# Shaping a minibinder against the flavin reductase RutF

The target was RutF from Nocardiopsis, an NADH-FMN oxidoreductase of the flavin reductase (DIM6/NTAB) family.

Target sequence: MSPSPTSPAAADAPALDPGRARDAFALVPSAVTVVTARGADGPAGCTASAVIPVSLRPPSLLVSLGEDSSTLSVLLAAGSFAVNVLTWEDRGLAHRFATGSAADRFAGLEVREVGGVPALPRCAALLVCEIREHRPCLDHVLVVGSVVRAEGGTAPATVLRERAHHPVPRRDDPV

Starting minibinder, 67 residues: SIVLKLKSKKKTKPIQIHVNIDVKGKKVEVKTSNKKQKVHFFVKSSGKLAVVLSFKGKIKITVKLSN

Predicted complex (target, then binder):
Amino acid sequence: MSPSPTSPAAADAPALDPGRARDAFALVPSAVTVVTARGADGPAGCTASAVIPVSLRPPSLLVSLGEDSSTLSVLLAAGSFAVNVLTWEDRGLAHRFATGSAADRFAGLEVREVGGVPALPRCAALLVCEIREHRPCLDHVLVVGSVVRAEGGTAPATVLRERAHHPVPRRDDPV
Amino acid sequence: SIVLKLKSKKKTKPIQIHVNIDVKGKKVEVKTSNKKQKVHFFVKSSGKLAVVLSFKGKIKITVKLSN
Repeated sequence: MSPSPTSPAAADAPALDPGRARDAFALVPSAVTVVTARGADGPAGCTASAVIPVSLRPPSLLVSLGEDSSTLSVLLAAGSFAVNVLTWEDRGLAHRFATGSAADRFAGLEVREVGGVPALPRCAALLVCEIREHRPCLDHVLVVGSVVRAEGGTAPATVLRERAHHPVPRRDDPV
Repeated sequence: SIVLKLKSKKKTKPIQIHVNIDVKGKKVEVKTSNKKQKVHFFVKSSGKLAVVLSFKGKIKITVKLSN
């Protein structure tokens, strides 16, 4: 069998097709969250799946928000924000906070104040953060926050995979 | 340096002011005429500078580039 004629891998090999990349990204399970912040005219918030714990020294996390997000502008001005991990029961809020107008997003919700930051009434987990830094990254802004308060819920959480929501069962209580 | 002069009769919500300058590869300093005014900024993917603030009345924003 003669060696196949191979083009050397180009020094600038093309990036993976965006559609194929999107499908591959969808296989990575991610949290379903709403990022919230205190705006002058009321709370702001948007759905976010790009949330990553970073360090415990100090406790910190990172969120990635689109560079044109109005929630990003509010979050930066406020200097603090909360990550609200959605419960399975409240998974419908993910769509509402991704597509609804600012007024519609919070309509009918009894927003809590936790550490001076608005929070959803129920969360699988709530992480209240003070911003440490932000930096542009492509068409997004990475925001790093120190976690100054945390609350855990007992309800199952929501996970995103393959563009669908899945429940994450509660850990069994120790016997 | 670039100077922007803005005016608003009422306090704005936090908004992005887009400064049409190429800041790629340079250090950016942003100051306002009100030294107590908190301001944040970042470089958009377009190469434009976004300055985030909420203000009332007249404000002057000064952008300095250095390298």

The target site comprised an acidic loop carrying Glu67 and Asp68, a helix bearing Leu72, Ser73, Val74, Leu76 and Ala77, and strands presenting His134, Pro136 and Val141. All structures and outcomes here were computed, not measured. Each variant was built from, and compared with, the best design so far, called the reference.

## 1. p.Ser45Val+p.Val52Ala

As a variant of the starting design, p.Ser45Val+p.Val52Ala was predicted to bind far more weakly. No reliable binding arrangement emerged. The binder's loop residue Ser45 had hydrogen-bonded to target Glu67 and touched Asp139, while its strand residue Val52 lay against target Ser73. Valine lacks serine's hydroxyl and alanine offers less surface than valine, so either replacement could have hurt.

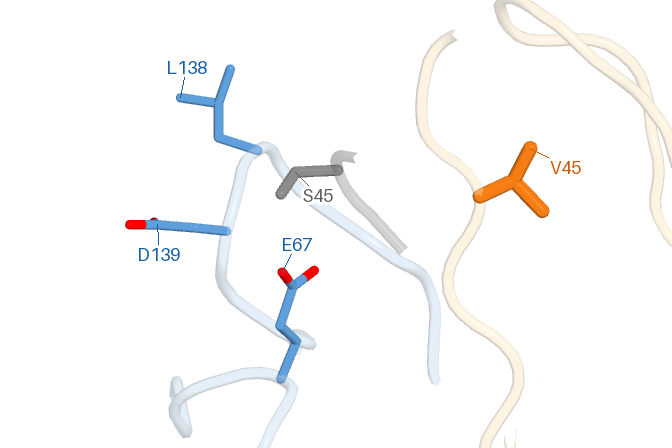
The p.Ser45Val replacement, laid onto the earlier design's pose near target Glu67, Leu138 and Asp139, with the old side chain gray, the new one orange and target residues blue. Each close-up shows one of several predicted models, with close polar atoms joined by dashes; the description keeps to bonds found in a majority of the models.

## 2. p.Gln16Asn+p.Phe42Trp+p.Val43Ala+p.Val52Phe

The p.Gln16Asn+p.Phe42Trp+p.Val43Ala+p.Val52Phe mutant looked like a large step backward in predicted binding. Its placement was uncertain. Binder Gln16 had hydrogen-bonded to target Ser73 and the Glu67 backbone, Phe42 had nestled against target Glu67, Leu72, Leu76 and Val141, and Val43 had grazed target Pro136. Asparagine may have fallen short, or the larger aromatics may have crowded the helix.

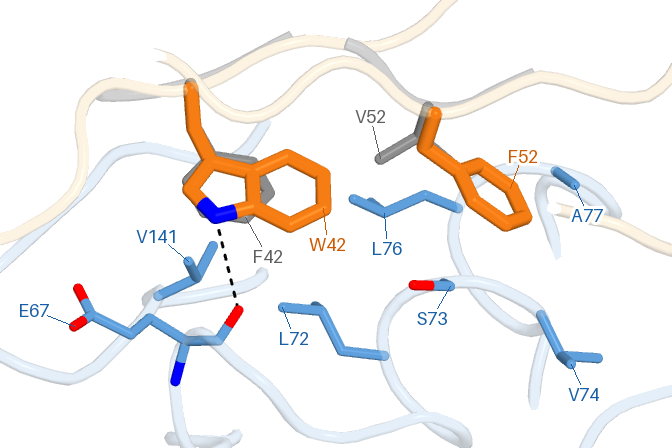
Replacements p.Phe42Trp and p.Val52Phe near target Glu67, Leu72, Ser73, Leu76 and Val141.

## 3. p.Phe41Glu+p.Phe42Leu+p.Lys44Asn+p.Val52Ile

Introducing p.Phe41Glu+p.Phe42Leu+p.Lys44Asn+p.Val52Ile sharply decreased predicted affinity. The complex could not be modelled dependably. Binder Phe41 had made a backbone hydrogen bond to target His134, and Lys44 a salt bridge to target Asp68. Removing that positive charge and the ring at 42 was plausibly costly, although no replacement was isolated.

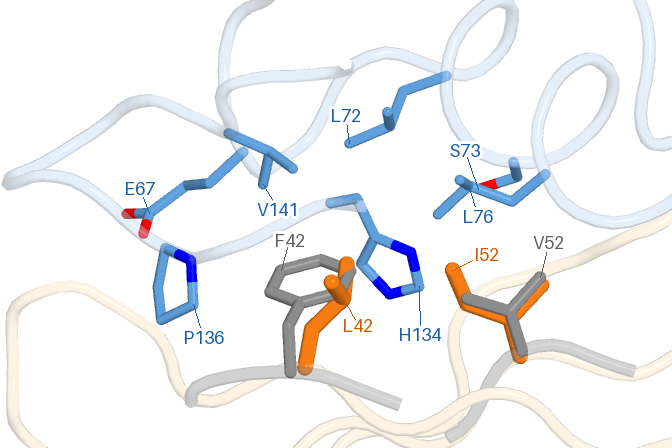
Replacements p.Phe42Leu and p.Val52Ile near target Leu72, Ser73, Leu76 and Val141.

## 4. p.Val43Ser+p.Lys44Arg

Relative to the reference, p.Val43Ser+p.Lys44Arg was a stronger predicted binder. On the binder's central contact strand, Ser43 skimmed target Pro136 as valine had. Arg44 kept lysine's contacts and added a salt bridge to target Glu67. Arginine's broad charged group can span neighboring carboxylates, a likely though unproven explanation. Both replacements entered the reference.

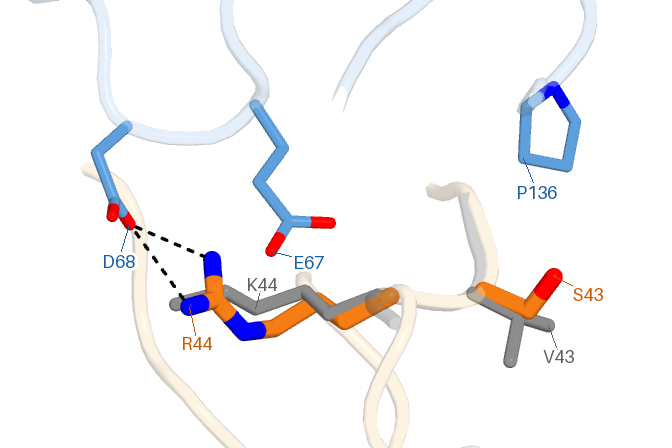
Replacements p.Lys44Arg and p.Val43Ser with target Glu67, Asp68 and Pro136.

## 5. p.Phe41Tyr+p.Arg44Gly

The p.Phe41Tyr+p.Arg44Gly mutant appeared to be a major setback in modelled binding. It found no convincing position on the target. Glycine removed the side chain that bridged target Glu67 and Asp68, and may have loosened the strand. Tyrosine could in principle preserve the backbone bond to target His134, making position 44 the likelier cause.

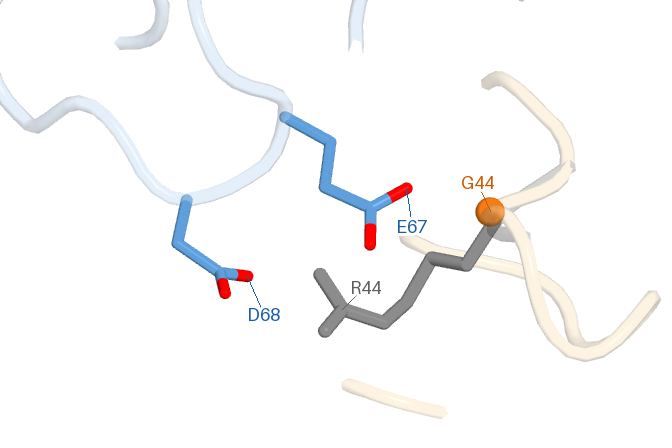
Replacement p.Arg44Gly beside target Glu67 and Asp68.

## 6. p.Gln16Lys+p.Phe41Thr

Introducing p.Gln16Lys+p.Phe41Thr greatly lowered computed affinity. The binder's orientation became unclear. Both strand positions had hydrogen-bonded to the target, 16 to the Glu67 backbone and 41 to His134. Extra positive charge near the acidic loop was apparently not enough, though losing the ring at 41 could have masked a benefit.

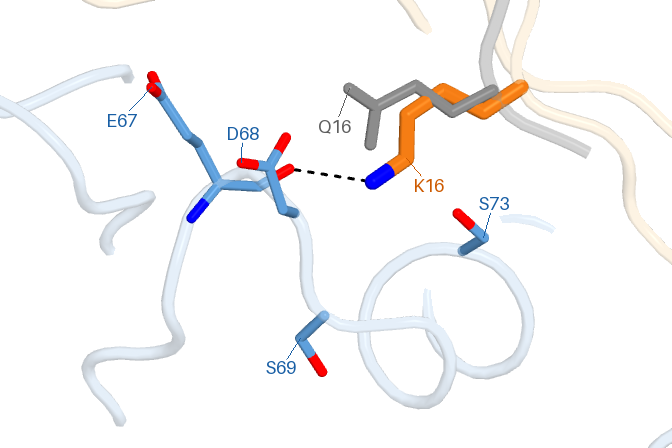
Replacement p.Gln16Lys near target Glu67, Asp68, Ser69 and Ser73.

## 7. p.Pro14Tyr+p.Arg44Lys

As a variant of the reference, p.Pro14Tyr+p.Arg44Lys was expected to bind much more weakly. No trustworthy complex resulted. The binder's loop residue Pro14 had rested on target Ser73, Val74 and Ala77. Because the starting design had tolerated Lys44, suspicion fell mainly on tyrosine, perhaps too bulky against this helix.

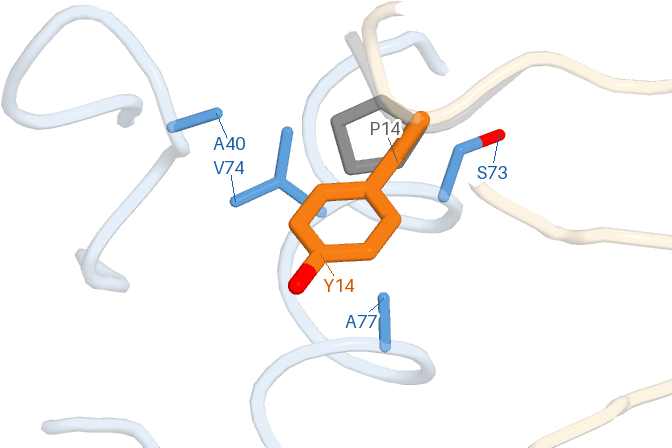
Replacement p.Pro14Tyr near target Ala40, Ser73, Val74 and Ala77.

## 8. p.Gln16Arg+p.Phe42Tyr

The p.Gln16Arg+p.Phe42Tyr mutant looked like an improvement in predicted binding. Binder Arg16 traded the bond to target Glu67 for hydrogen bonds to Ser73 and the Asp68 and Ser69 backbones, plus a salt bridge to Asp68. Tyr42 kept phenylalanine's contacts, reached target His134 and Pro136, and hydrogen-bonded to the Glu67 backbone.

These gains apparently outweighed the loss of packing between binder Pro14 and target Ser73, and between binder Arg44 and target Glu67. Both replacements were carried forward.

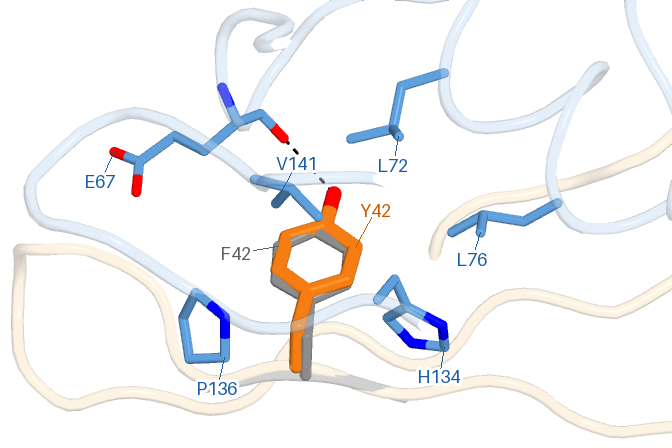
Replacement p.Phe42Tyr among target Glu67, Leu72, Leu76, His134, Pro136 and Val141.

## 9. p.Arg44Ser+p.Val52Leu

Introducing p.Arg44Ser+p.Val52Leu caused a steep drop in predicted affinity. The binding geometry was left unresolved. Serine could not reproduce the salt bridge to target Asp68, and leucine may have fitted against target Ser73 less well than the compact valine.

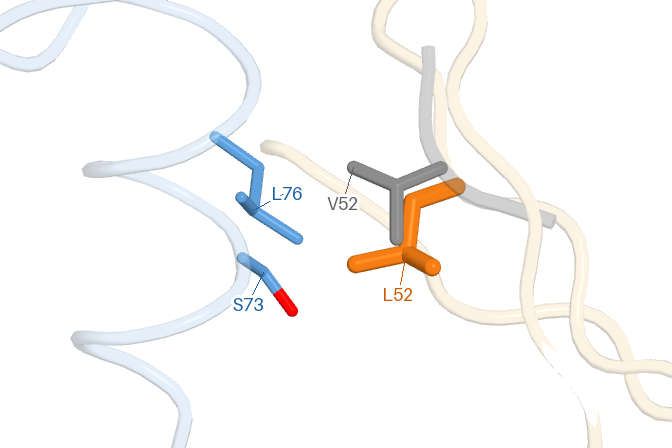
Replacement p.Val52Leu beside target Ser73 and Leu76.

## 10. p.Gln37Val

Compared with the reference, p.Gln37Val was a far weaker binder in the prediction. Neither residue at this binder loop position touched the target consistently. However, binder Arg16 lost its salt bridge to target Asp68, and Tyr42 its contact with target His134. A change in loop shape may have spread, but the contacts did not explain so large an effect.

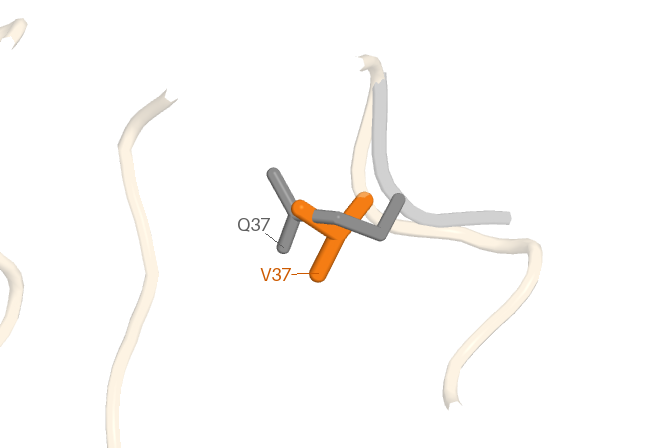
Replacement p.Gln37Val, with no target residue close enough to draw.

## 11. p.Pro14Ala

The p.Pro14Ala mutant came out as a step forward in computed binding. Proline had touched target Val74 and Ala77, whereas alanine touched Ser73 and Val74. Binder His40 also gained contact with target His134. A small side chain without proline's backbone constraint probably let the loop settle against the helix. This variant became the reference.

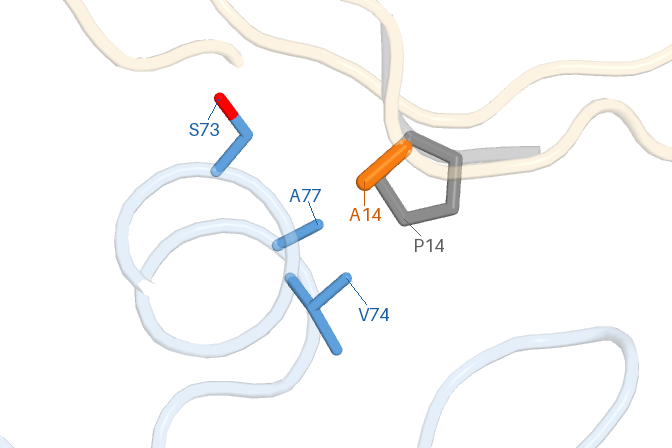
Replacement p.Pro14Ala against target Ser73, Val74 and Ala77.

## 12. p.Tyr42Phe

Introducing p.Tyr42Phe decreased predicted affinity. The ring still met target Leu72, Leu76 and Val141, but lost His134 and its packing and hydrogen bond with Glu67. Binder Arg16 shifted its backbone partner from target Asp68 to Glu67 and lost its salt bridge. Since only a hydroxyl was removed, that group seemed to anchor the ring and help organize neighboring bonds.

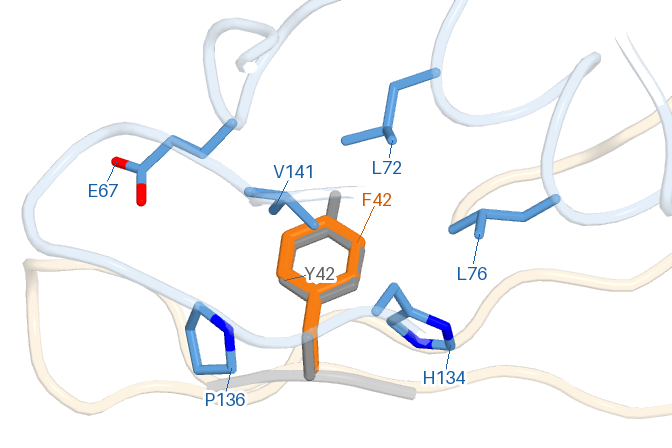
Replacement p.Tyr42Phe among target Glu67, Leu72, Leu76, His134, Pro136 and Val141.

## 13. p.Lys13Asp+p.Ile15Leu+p.Lys24Arg+p.Leu53Val

As a variant of the reference, p.Lys13Asp+p.Ile15Leu+p.Lys24Arg+p.Leu53Val was predicted to bind more strongly. Binder Lys13 had formed a salt bridge with target Asp41; Asp13 instead lay against target Ala40 and hydrogen-bonded to its backbone. The other replaced positions made no lasting target contact. Binder His40 and Tyr42 lost touch with target His134, and Val52 with target Leu76.

The shorter side chain may have seated the loop better, but no single replacement could be credited. All four were retained.

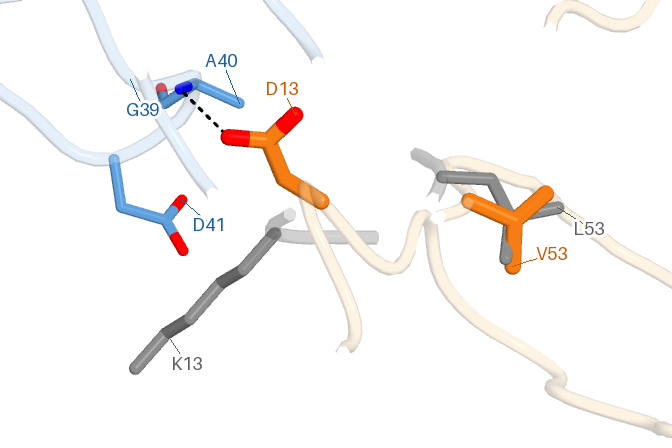
Replacements p.Lys13Asp and p.Leu53Val, with target Gly39, Ala40 and Asp41.

## 14. p.His40Trp+p.Val52Gly

The p.His40Trp+p.Val52Gly mutant looked like a step backward in modelled binding. On the binder's strand, Trp40 touched target Leu76 and Ala77 but lacked histidine's hydrogen bond to the Leu76 backbone. Gly52 lost target Ser73. Binder Tyr42 regained target His134, while Arg16 lost its salt bridge to target Asp68. The added packing apparently did not cover these losses.

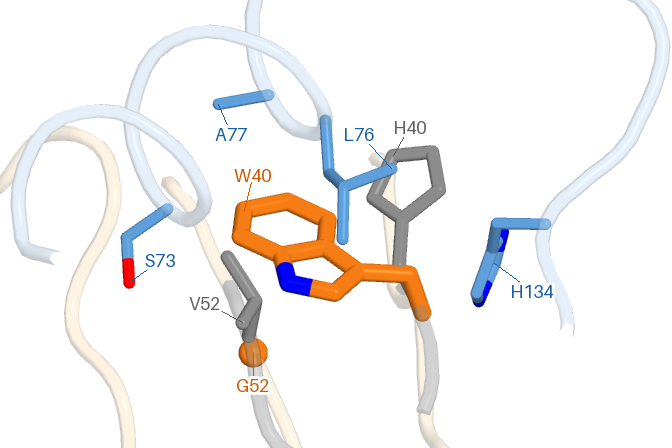
Replacements p.His40Trp and p.Val52Gly near target Ser73, Leu76, Ala77 and His134.

## 15. p.Lys64Arg

Introducing p.Lys64Arg left predicted affinity essentially unchanged. This binder strand position kept its charge and had no steady target contact with either side chain, consistent with the flat result. The reference kept lysine.

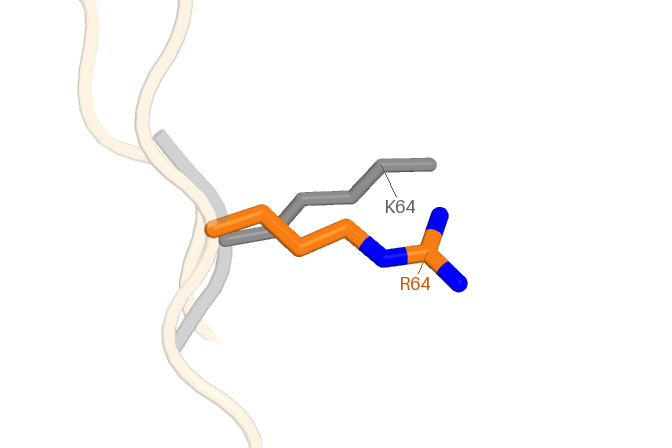
Replacement p.Lys64Arg, with no target residue near enough to show.

## What the target wanted

Variant 13 was the best design overall, with a confidently modelled interface and far better predicted binding than the start.

Final sequence: SIVLKLKSKKKTDALRIHVNIDVRGKKVEVKTSNKKQKVHFYSRSSGKLAVVVSFKGKIKITVKLSN

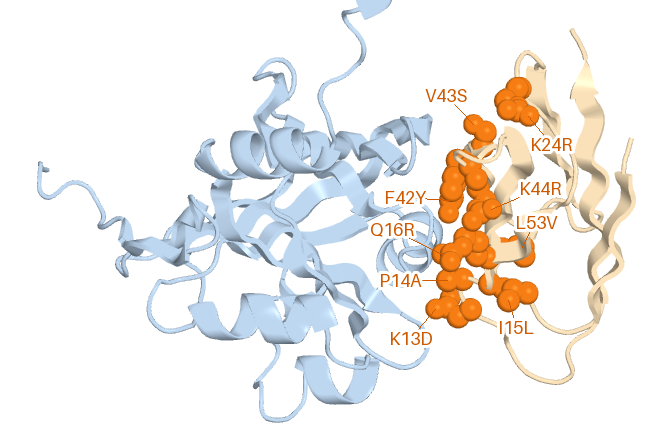
The final complex, with the target pale blue, the binder pale orange and side chains that differ from the start as orange spheres.

The predictions favored tyrosine at binder position 42, its ring against target Leu72, Leu76 and Val141 and its hydroxyl available to the Glu67 backbone. At the target's acidic loop, they favored binder Arg16 and Arg44 for Asp68, and Ser45 for Glu67. Along the target helix, they favored compact Ala14 and Val52, with His40 bonding to the Leu76 backbone. Binder Phe41 supplied a backbone bond to target His134, and Asp13 reached target Ala40.

The predictions argued against removing the hydroxyl at binder position 42, or placing valine at 37 despite its lack of direct contact. Bulk at 14, loss of charge at 44, and replacement of Phe41 or Val52 also accompanied weaker predicted binding, though only in combination with other changes.